# Reading an antibody interface, one mutant at a time

An arginine sits in a loop of our target, a bacterial thioredoxin family protein. It offers a binder a charged tip to pair with and a long stem to lean against, with methionines and lysines nearby.

The target sequence is: MNIKVFGACCSKCTMMYGYAEEIIKEQGLDATLDKVTDIKEQMKYGIMSLPALMVDEKVISSGRMLSKKDMEKAICKK

The starting antibody Fv is: VH: QVQLVQSGAEVKKPGASVKVSCKASGYDFDDANINWVRQAPGQGLEWMGEIGFHDFTKYYDEKFQGRVTMTRDTSISTAYMELSRLRSDDTAVYYCARADGRIDITMDYWGQGTTVTVSS VL: DIQMTQSPSFLSASVGDRVTITCRASQSIDSDLAWYQQKPEKAPKRLIYKASTLDSGVPSRFSGSGSGTEFTLTISSLQPEDFATYYCQQYNSTPLTFGQGTKLEIK

The two are predicted to dock like this:
């Protein structure tokens, strides 16, 4: 499982990255977590608004900060 | 001009489902999210959820989880909200609203509303 | 979930009055707050976003201020067409939440 959080130093981006770290640890997930700041990579996935969350190449949110609860649902959904 | 036109009023019995449509025009449907908000008679606004441009960008308020499904058909610029296992307290006006993330991701244009009445 | 609490729930005022409506968030929402006006049997209309930015075509008598947890909507000189219900709404994080509304009536 690969998790990408898009955004540089914004407070929302930092919080979502921290939520992802906590979820991986709490749920014992075999996952990689990347913080993506490269605008070329952002545009490759059609992400027009930050912050954004992507799980296994699927854009989960763009421009909307998710709560930790909603991030957990999106990451652990299956 | 941006316009959201919703389907007509519905009368349903408890236990049934309703599917409300929201046809968008005047902008590129793929550039913005659609939110669904309801308002029971004499009550305030209640956010139900949001469906985005990307295939997996769907978020529902917890109180509707398991009963609500939001979908879109980009070929006809139309969003849908389906609410199942209706109860009398689901009687409300249901609004769709555009959230344009390029300006500020908040509800700038609203549909006219769809009255759903649930009665036995 | 972020709770939004408006005060007052009901307000009676005269044409020409200055009116202030307060909205409080249960946690910081930075400036991610919108204000909506709703008239009877009509869809809501956005007045303000980002706490203080007026929408196009909104009269300058409307203003918004605040950040963090405390926000205000002010109408500097109330007009007859301003009698409506007003809602604040946070869009900082999911779920999006509205205040309970403030009904503004003419006295």
């Amino acid at each position: 499982m690969n998790i990408k959080v898009f955004g540089a130093c914004c407070s929302k981006c930092t919080m979502m990255y921290g939520y992802a770290e906590e979820i991986i640890k709490e749920q014992g997930l075999d996952a990689t977590l990347d913080k993506v700041t490269d605008i070329k990579e952002q545009m490759k996935y059609g992400i027009m608004s930050l912050p954004a969350l992507m799980v296994d190449e699927k854009v989960i949110s763009s421009g909307r900060m998710l709560s930790k609860k909603d991030m957990e649902k999106a990451i652990c959904k299956k | 001009q941006v316009q959201l036109v919703q389907s007509g009023a519905e009368v349903k019995k408890p236990g049934a489902s309703v599917k409300v449509s929201c046809k968008a025009s005047g902008y590129d449907f793929d550039d913005a999210n659609i939110n669904w908000v309801r308002q029971a008679p004499g009550q305030g606004l209640e956010w139900m959820g949001e469906i985005g441009f990307h295939d997996f960008t769907k978020y529902y308020d917890e109180k509707f989880q398991g009963r609500v499904t939001m979908t879109r058909d980009t070929s006809i610029s139309t969003a849908y909200m389906e609410l199942s296992r209706l109860r009398s307290d689901d009687t409300a006006v249901y609004y769709c609203a555009r959230a344009d993330g390029r300006i500020d991701i908040t509800m700038d244009y609203w549909g006219q509303g769809t009255t759903v009445t649930v009665s036995s | 979930d972020i709770q939004m609490t408006q005060s007052p729930s009901f307000l009676s005022a005269s044409v020409g009055d200055r009116v202030t409506i307060t909205c409080r968030a249960s946690q910081s929402i930075d400036s991610d707050l919108a204000w909506y006006q709703q008239k009877p049997e009509k869809a809501p209309k956005r007045l303000i976003y980002k706490a203080s930015t007026l929408d196009s075509g909104v009269p300058s008598r409307f203003s918004g201020s605040g950040s963090g947890t405390e926000f205000t909507l002010t109408i500097s000189s109330l007009q007859p067409e301003d009698f409506a219900t007003y809602y604040c709404q946070q869009y900082n994080s999911t779920p999006l939440t509205f205040g309970q509304g403030t009904k503004l009536e003419i006295k």

All structures and binding outcomes here are a model's predictions, not measurements. Numbering runs sequentially along each chain. Binder residues carry a VH or VL label, while unlabelled ones, such as that arginine, Arg64, belong to the target. Each mutant is compared with the baseline, the best design so far.

## 1. VH E50Y/Y59N

In CDR-H2, VH Glu50 forms a salt bridge with Arg64. VH Tyr59 hydrogen-bonds to the Ile60 and Ser61 backbones and touches Leu66. What follows from changing both is a predicted impairment of binding.

No reliable pose emerges. Losing the charge pair or the cover over Leu66 could be responsible.

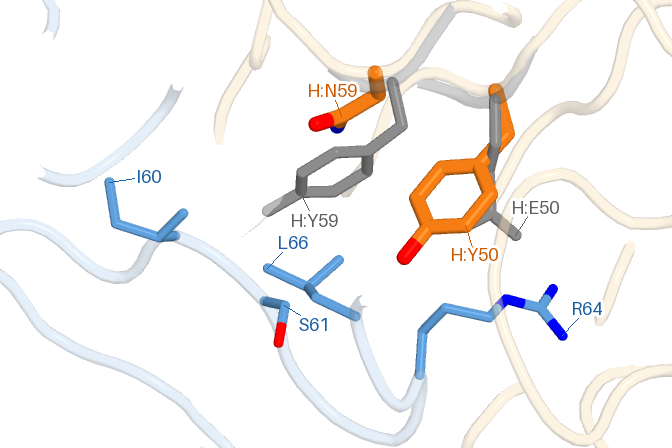
VH E50Y/Y59N overlaid on the baseline pose, with old side chains gray, new ones orange, and target Ile60, Ser61, Arg64 and Leu66 blue. Throughout, dashed lines are the polar contacts of just the one model drawn; a bond that most other predictions lack is treated as absent in the text.

## 2. VH T57I

VH Thr57 rests against the strand residues Val59 and Ile60. Isoleucine here renders the binder less sticky in the model.

The mutant's placement is uncertain. Isoleucine suits nonpolar neighbours, so its extra bulk or missing hydroxyl may be the problem.

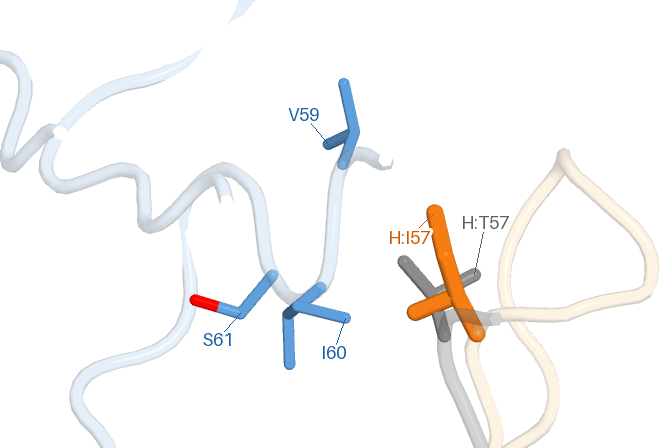
VH T57I overlaid on the baseline pose beside Val59, Ile60 and Ser61.

## 3. VH Y59Q / VL Y91A

VH Tyr59 lies along Ile60, Ser61 and Leu66, while VL Tyr91 in CDR-L3 grazes Arg64. Replacing both is predicted to disfavor binding.

The new contacts are unresolved, but removing two aromatic rings may leave gaps in the packing.

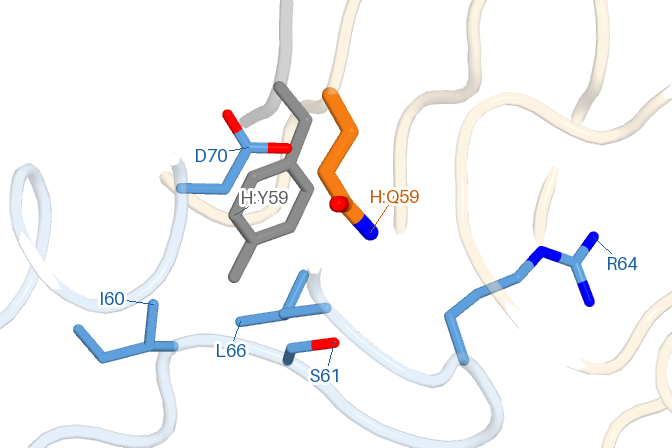
VH Y59Q with Ile60, Ser61, Arg64 and Leu66.

## 4. VH I105Q / VL Y91D

VH Ile105 in CDR-H3 covers Gly63 and Arg64, and its backbone hydrogen-bonds to the arginine, which VL Tyr91 just brushes. Here's what this pair does: it lowers predicted affinity.

The model settles on no dependable pose. A flexible glutamine may fit poorly, or the aspartate may be costly to bury.

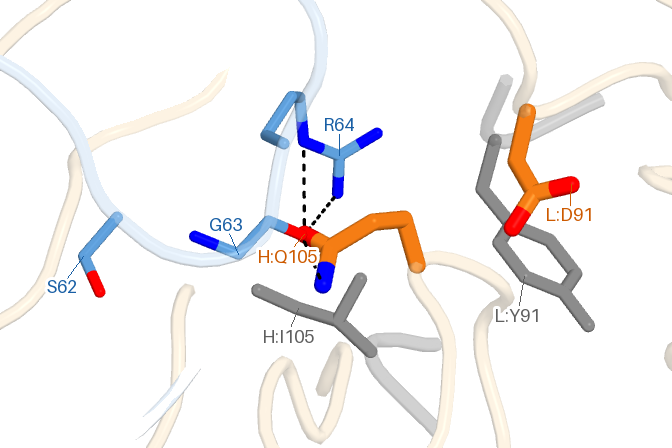
VH I105Q / VL Y91D with Ser62, Gly63 and Arg64.

## 5. VL S93Y

VL Ser93 in CDR-L3 sits against Met65. My read on tyrosine here, from the prediction: probably a loss in affinity.

Without a trustworthy structure, crowding by the large ring is only a guess.

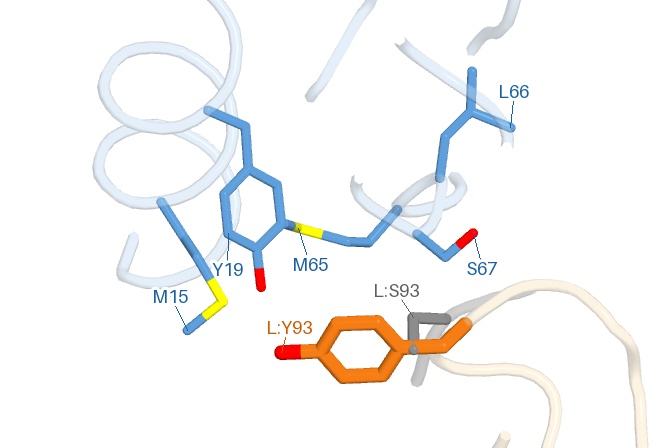
VL S93Y with Met15, Tyr19 and Met65.

## 6. VL S93D

The same serine beside Met65 now becomes aspartate. The computed result is impaired binding.

The pose is again uncertain. Aspartate is fairly small, so its charge beside a nonpolar methionine may matter more than its size.

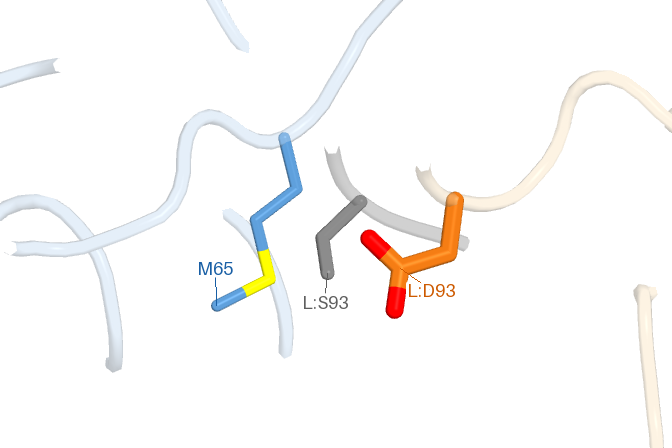
VL S93D beside Met65.

## 7. VH I105G / VL D30F

VH Ile105 leans on Gly63 and Arg64, and VL Asp30 in CDR-L1 skims Ser11. These changes leave the binder less sticky, by prediction.

No firm contacts can be read. Glycine removes a side chain and may loosen CDR-H3, though the phenylalanine could also contribute.

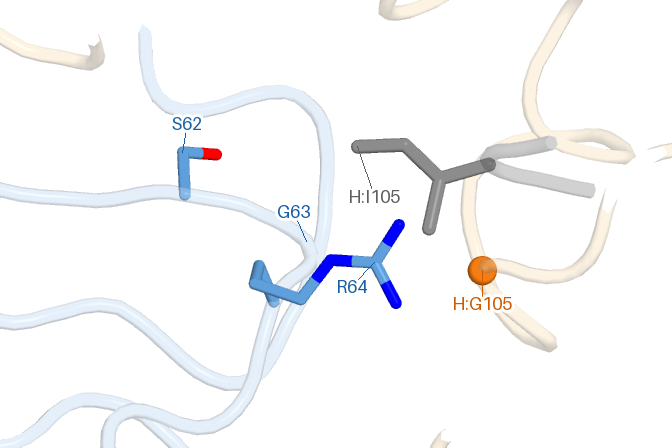
VH I105G with Ser62, Gly63 and Arg64.

## 8. VH H54V / VL T94N

VH His54 hydrogen-bonds to the Gly46 backbone and touches Val59. VL Thr94 nestles against Arg64 and Leu66, hydrogen-bonding to Asp70 and the Met65 and Ser67 backbones. Changing both is expected to disfavor binding.

The mutant cannot be placed reliably, but either change could disrupt hydrogen bonds. The starting design is still the baseline.

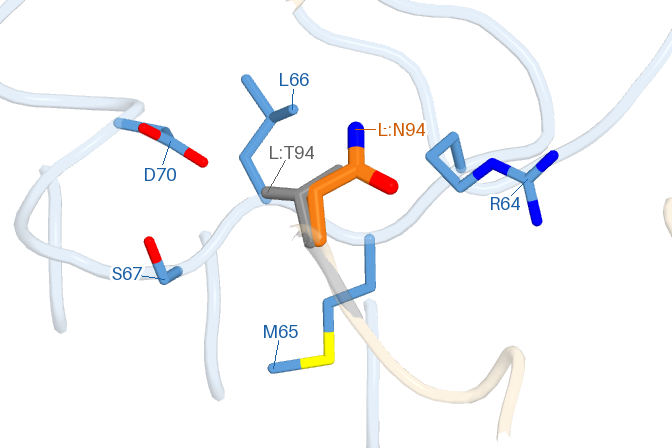
VL T94N overlaid on the baseline pose among Arg64, Met65, Leu66, Ser67 and Asp70.

## 9. VH I105T / VL N92F

VH Ile105 contacts Gly63 and Arg64, while VL Asn92 in CDR-L3 scarcely reaches Lys12 and Met65. Here's what these changes do: they raise predicted affinity greatly, and both enter the baseline.

VH Thr105 keeps the backbone hydrogen bond to Arg64, adds another bond to that residue and makes one to the Gly63 backbone. VL Phe92 settles against Lys12, Met15 and Met65. Threonine plausibly combines a branched shape with a useful hydroxyl, while the ring covers a greasy patch. Neither change can be credited alone.

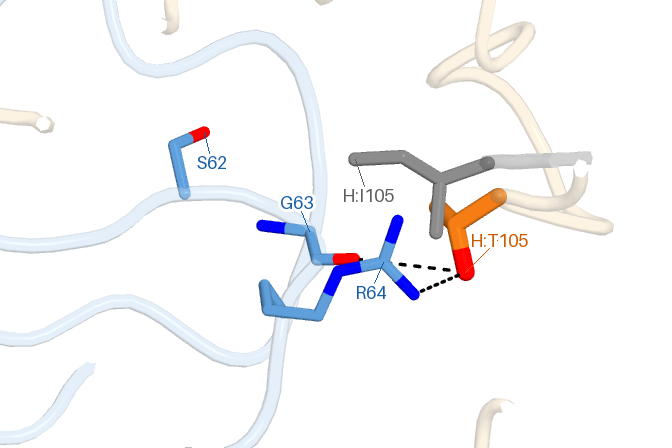
VH I105T with Ser62, Gly63 and Arg64.

## 10. VH G101L

VH Gly101 in CDR-H3 hydrogen-bonds to Ser49 through its backbone. My read on leucine: probably a gain in affinity, as modelled. It is carried forward.

The hydrogen bond survives, and the new side chain reaches Gly63 and Arg64, apparently filling space that glycine leaves empty.

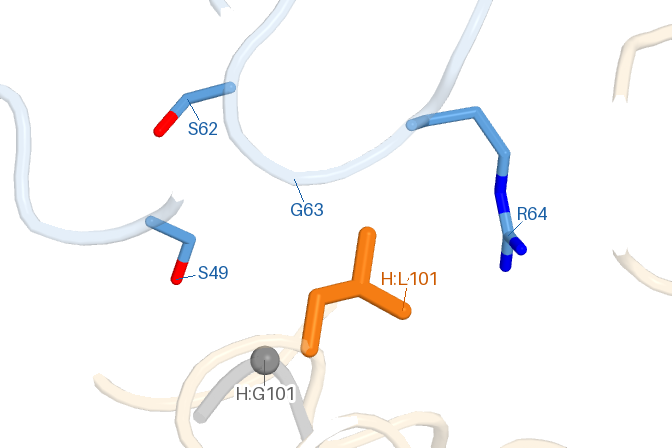
VH G101L with Ser49, Gly63 and Arg64.

## 11. VH F53I/Y59L

VH Phe53 has no lasting target contact. VH Tyr59 now hydrogen-bonds to the Ile60 backbone and touches Ser61, Arg64 and Leu66. Together the changes are predicted to favor binding, and both join the baseline.

VH Leu59 keeps only the Leu66 contact, and VH Ile53 grazes Gly46 and Met48. Elsewhere, VH Asp31 meets Met48, VH His54 bonds to the Tyr45 backbone, and VH Leu101 leans on Ser49. The loops may be resettling enough to repay the lost hydrogen bond. Leucine also keeps VH position 59 hydrophobic, unlike asparagine or glutamine.

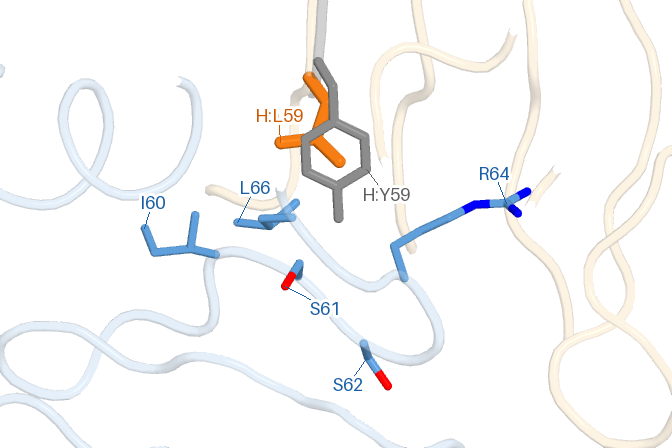
VH Y59L with Ile60, Ser61, Arg64 and Leu66.

## 12. VH F56D / VL L96G

VH Phe56 lies against Lys58, and VL Leu96 against Arg64. What follows from replacing them is a severe predicted impairment.

Neither new residue holds a target contact. Other contacts shift: VH Asp55 gains a bond to Ser62, while VH His54 trades Tyr45 and Val59 for Met48. The lysine and arginine stems likely benefit from nonpolar cover, and the new aspartate forms no compensating salt bridge.

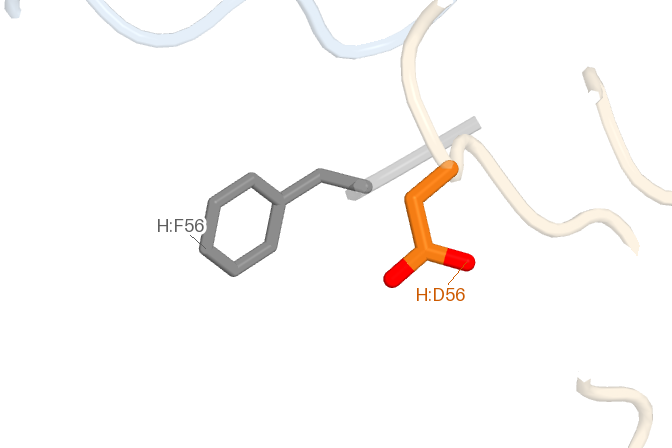
VH F56D, with the baseline binder overlaid on the mutant's pose and no target residue near enough to draw.

## 13. VL T94F

VL Thr94 engages the stretch from Arg64 to Ser67, plus Asp70. Phenylalanine renders the binder far less sticky in the model.

The packing and the Met65 backbone bond persist, but the bonds to Ser67 and Asp70 vanish. CDR-H3 also loses contacts, including the backbone bond from VH Thr105 to Arg64. The threonine hydroxyl seems important, and the ring may push the partners out of register.

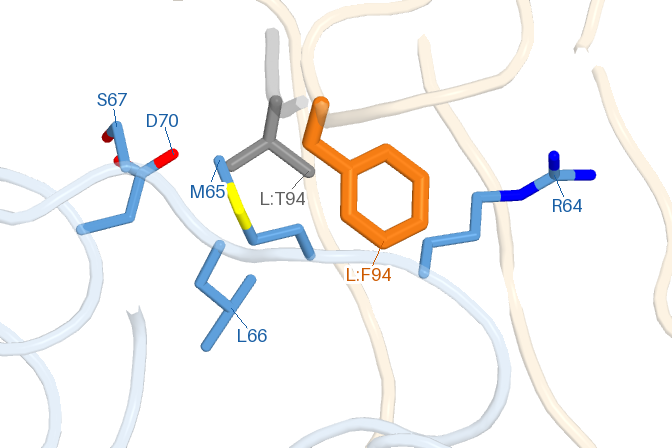
VL T94F with Arg64, Met65, Leu66, Ser67 and Asp70.

## 14. VL F92Y/S93G

VL Phe92 covers Lys12, Met15 and Met65, and in this baseline VL Ser93 hydrogen-bonds to the Ser67 backbone. The pair is computed to disfavor binding.

Tyrosine misses Met15, glycine loses the hydrogen bond and merely brushes Met65, and VH Asp31 leaves Met48. A looser CDR-L3 is plausible, but the two effects cannot be separated.

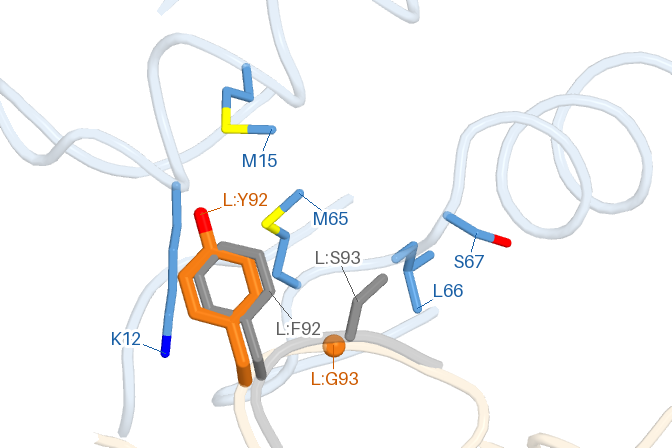
VL F92Y/S93G with Lys12, Met15, Met65 and Ser67.

## 15. VL F92W

VL Phe92, against Lys12, Met15 and Met65, becomes tryptophan. Here's what that does: it leaves predicted affinity about unchanged, so the baseline keeps phenylalanine.

Tryptophan holds Lys12 and Met65 without Met15, suggesting that an aromatic face over those two is enough.

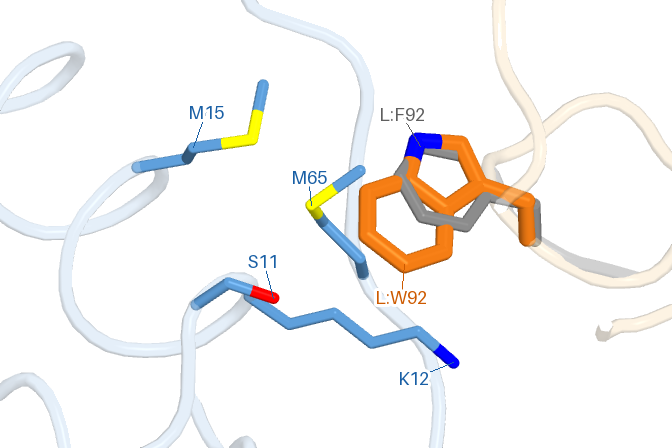
VL F92W with Lys12, Met15 and Met65.

## 16. VH L101F / VL D32E

VH Leu101 now rests on Met48 and Ser49, and VL Asp32 forms a salt bridge with Lys12. My read on the prediction: probably no real difference. The baseline stays.

Both replacements preserve those interactions, although VH Asp31 slips off Met48 and VH Thr105 off Gly63. Chemical type appears to matter more here than exact size.

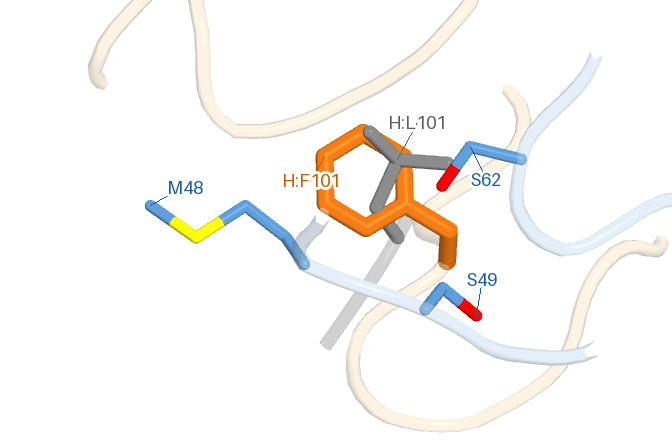
VH L101F with Met48, Ser49 and Ser62.

## 17. VL D30I/F92R

VL Asp30 lightly touches Ser11, while VL Phe92 covers Lys12 and the two methionines. The predicted consequence of changing both is a large impairment.

Isoleucine finds no stable partner. Arginine hydrogen-bonds to Ser11 and still contacts Lys12 and Met65, so contacts alone explain little. Adding a positive charge and removing a negative one near Lys12 may create repulsion.

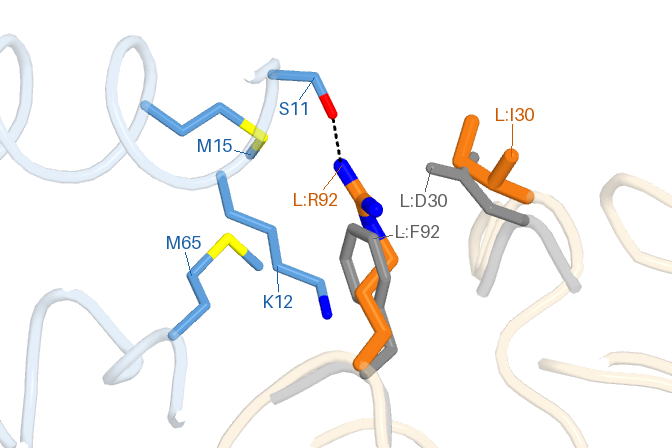
VL D30I/F92R with Ser11, Lys12, Met15 and Met65.

## 18. VH E50W / VL S93M

VH Glu50 pairs with Arg64, and VL Ser93 bonds to the Ser67 backbone. These changes are expected to make the binder much less sticky.

No credible pose results. Both replacements are larger and less polar, and tryptophan cannot form the salt bridge, so either could contribute.

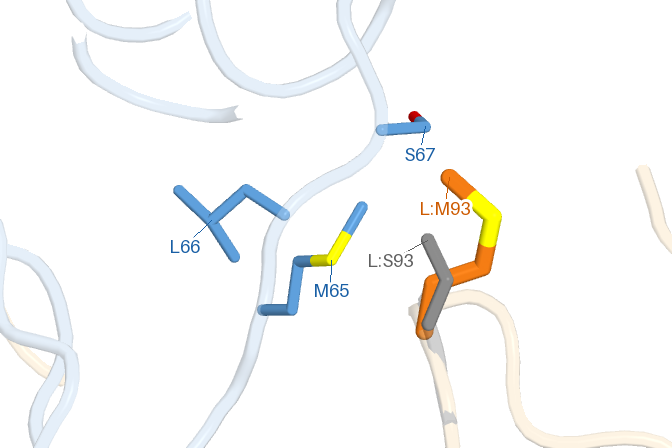
VL S93M overlaid on the baseline pose beside Met65, Leu66 and Ser67.

## What this target wants

Mutant 11 is the best of the series, with far better predicted binding than the start and a confidently modelled interface. It carries VH F53I/Y59L/G101L/I105T and VL N92F.

Its sequence is: VH: QVQLVQSGAEVKKPGASVKVSCKASGYDFDDANINWVRQAPGQGLEWMGEIGIHDFTKLYDEKFQGRVTMTRDTSISTAYMELSRLRSDDTAVYYCARADLRIDTTMDYWGQGTTVTVSS VL: DIQMTQSPSFLSASVGDRVTITCRASQSIDSDLAWYQQKPEKAPKRLIYKASTLDSGVPSRFSGSGSGTEFTLTISSLQPEDFATYYCQQYFSTPLTFGQGTKLEIK

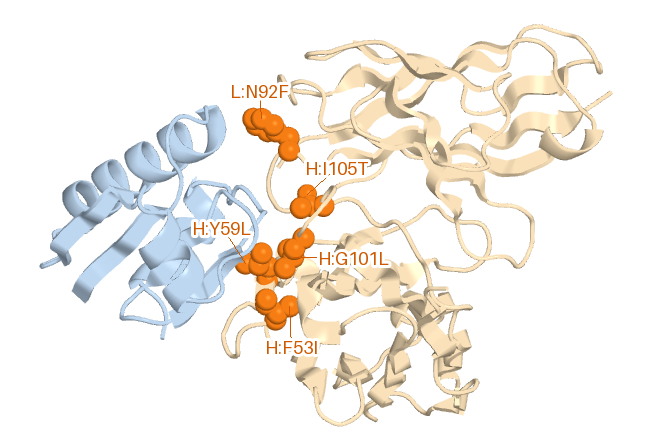
The final complex, with the target pale blue, the binder pale orange and side chains that differ from the start as orange spheres.

The predictions favor surrounding Arg64 with an acid at VH 50, a threonine at VH 105 and nonpolar cover from VL 96. Along the adjoining stretch to Asp70, they favor small hydroxyl side chains: serine at VL 93 and threonine at VL 94.

Around that core, they favor an aromatic ring at VL 92 over Lys12 and Met65, leucine or phenylalanine at VH 101 by Met48 and Ser49, and a hydrophobic VH 59 against Leu66. The best design also keeps VH His54, VH Phe56 and VH Thr57 along the target strand, with acids at VL 32 and VH 62 pairing with Lys12 and Lys69.

Single changes argue against a bulky ring at VL 93 or 94, aspartate at VL 93 and isoleucine at VH 57. Paired changes, which are harder to assign, argue against losing the acid at VH 50, stripping the cover from Lys58 and Arg64, and placing positive charge beside Lys12.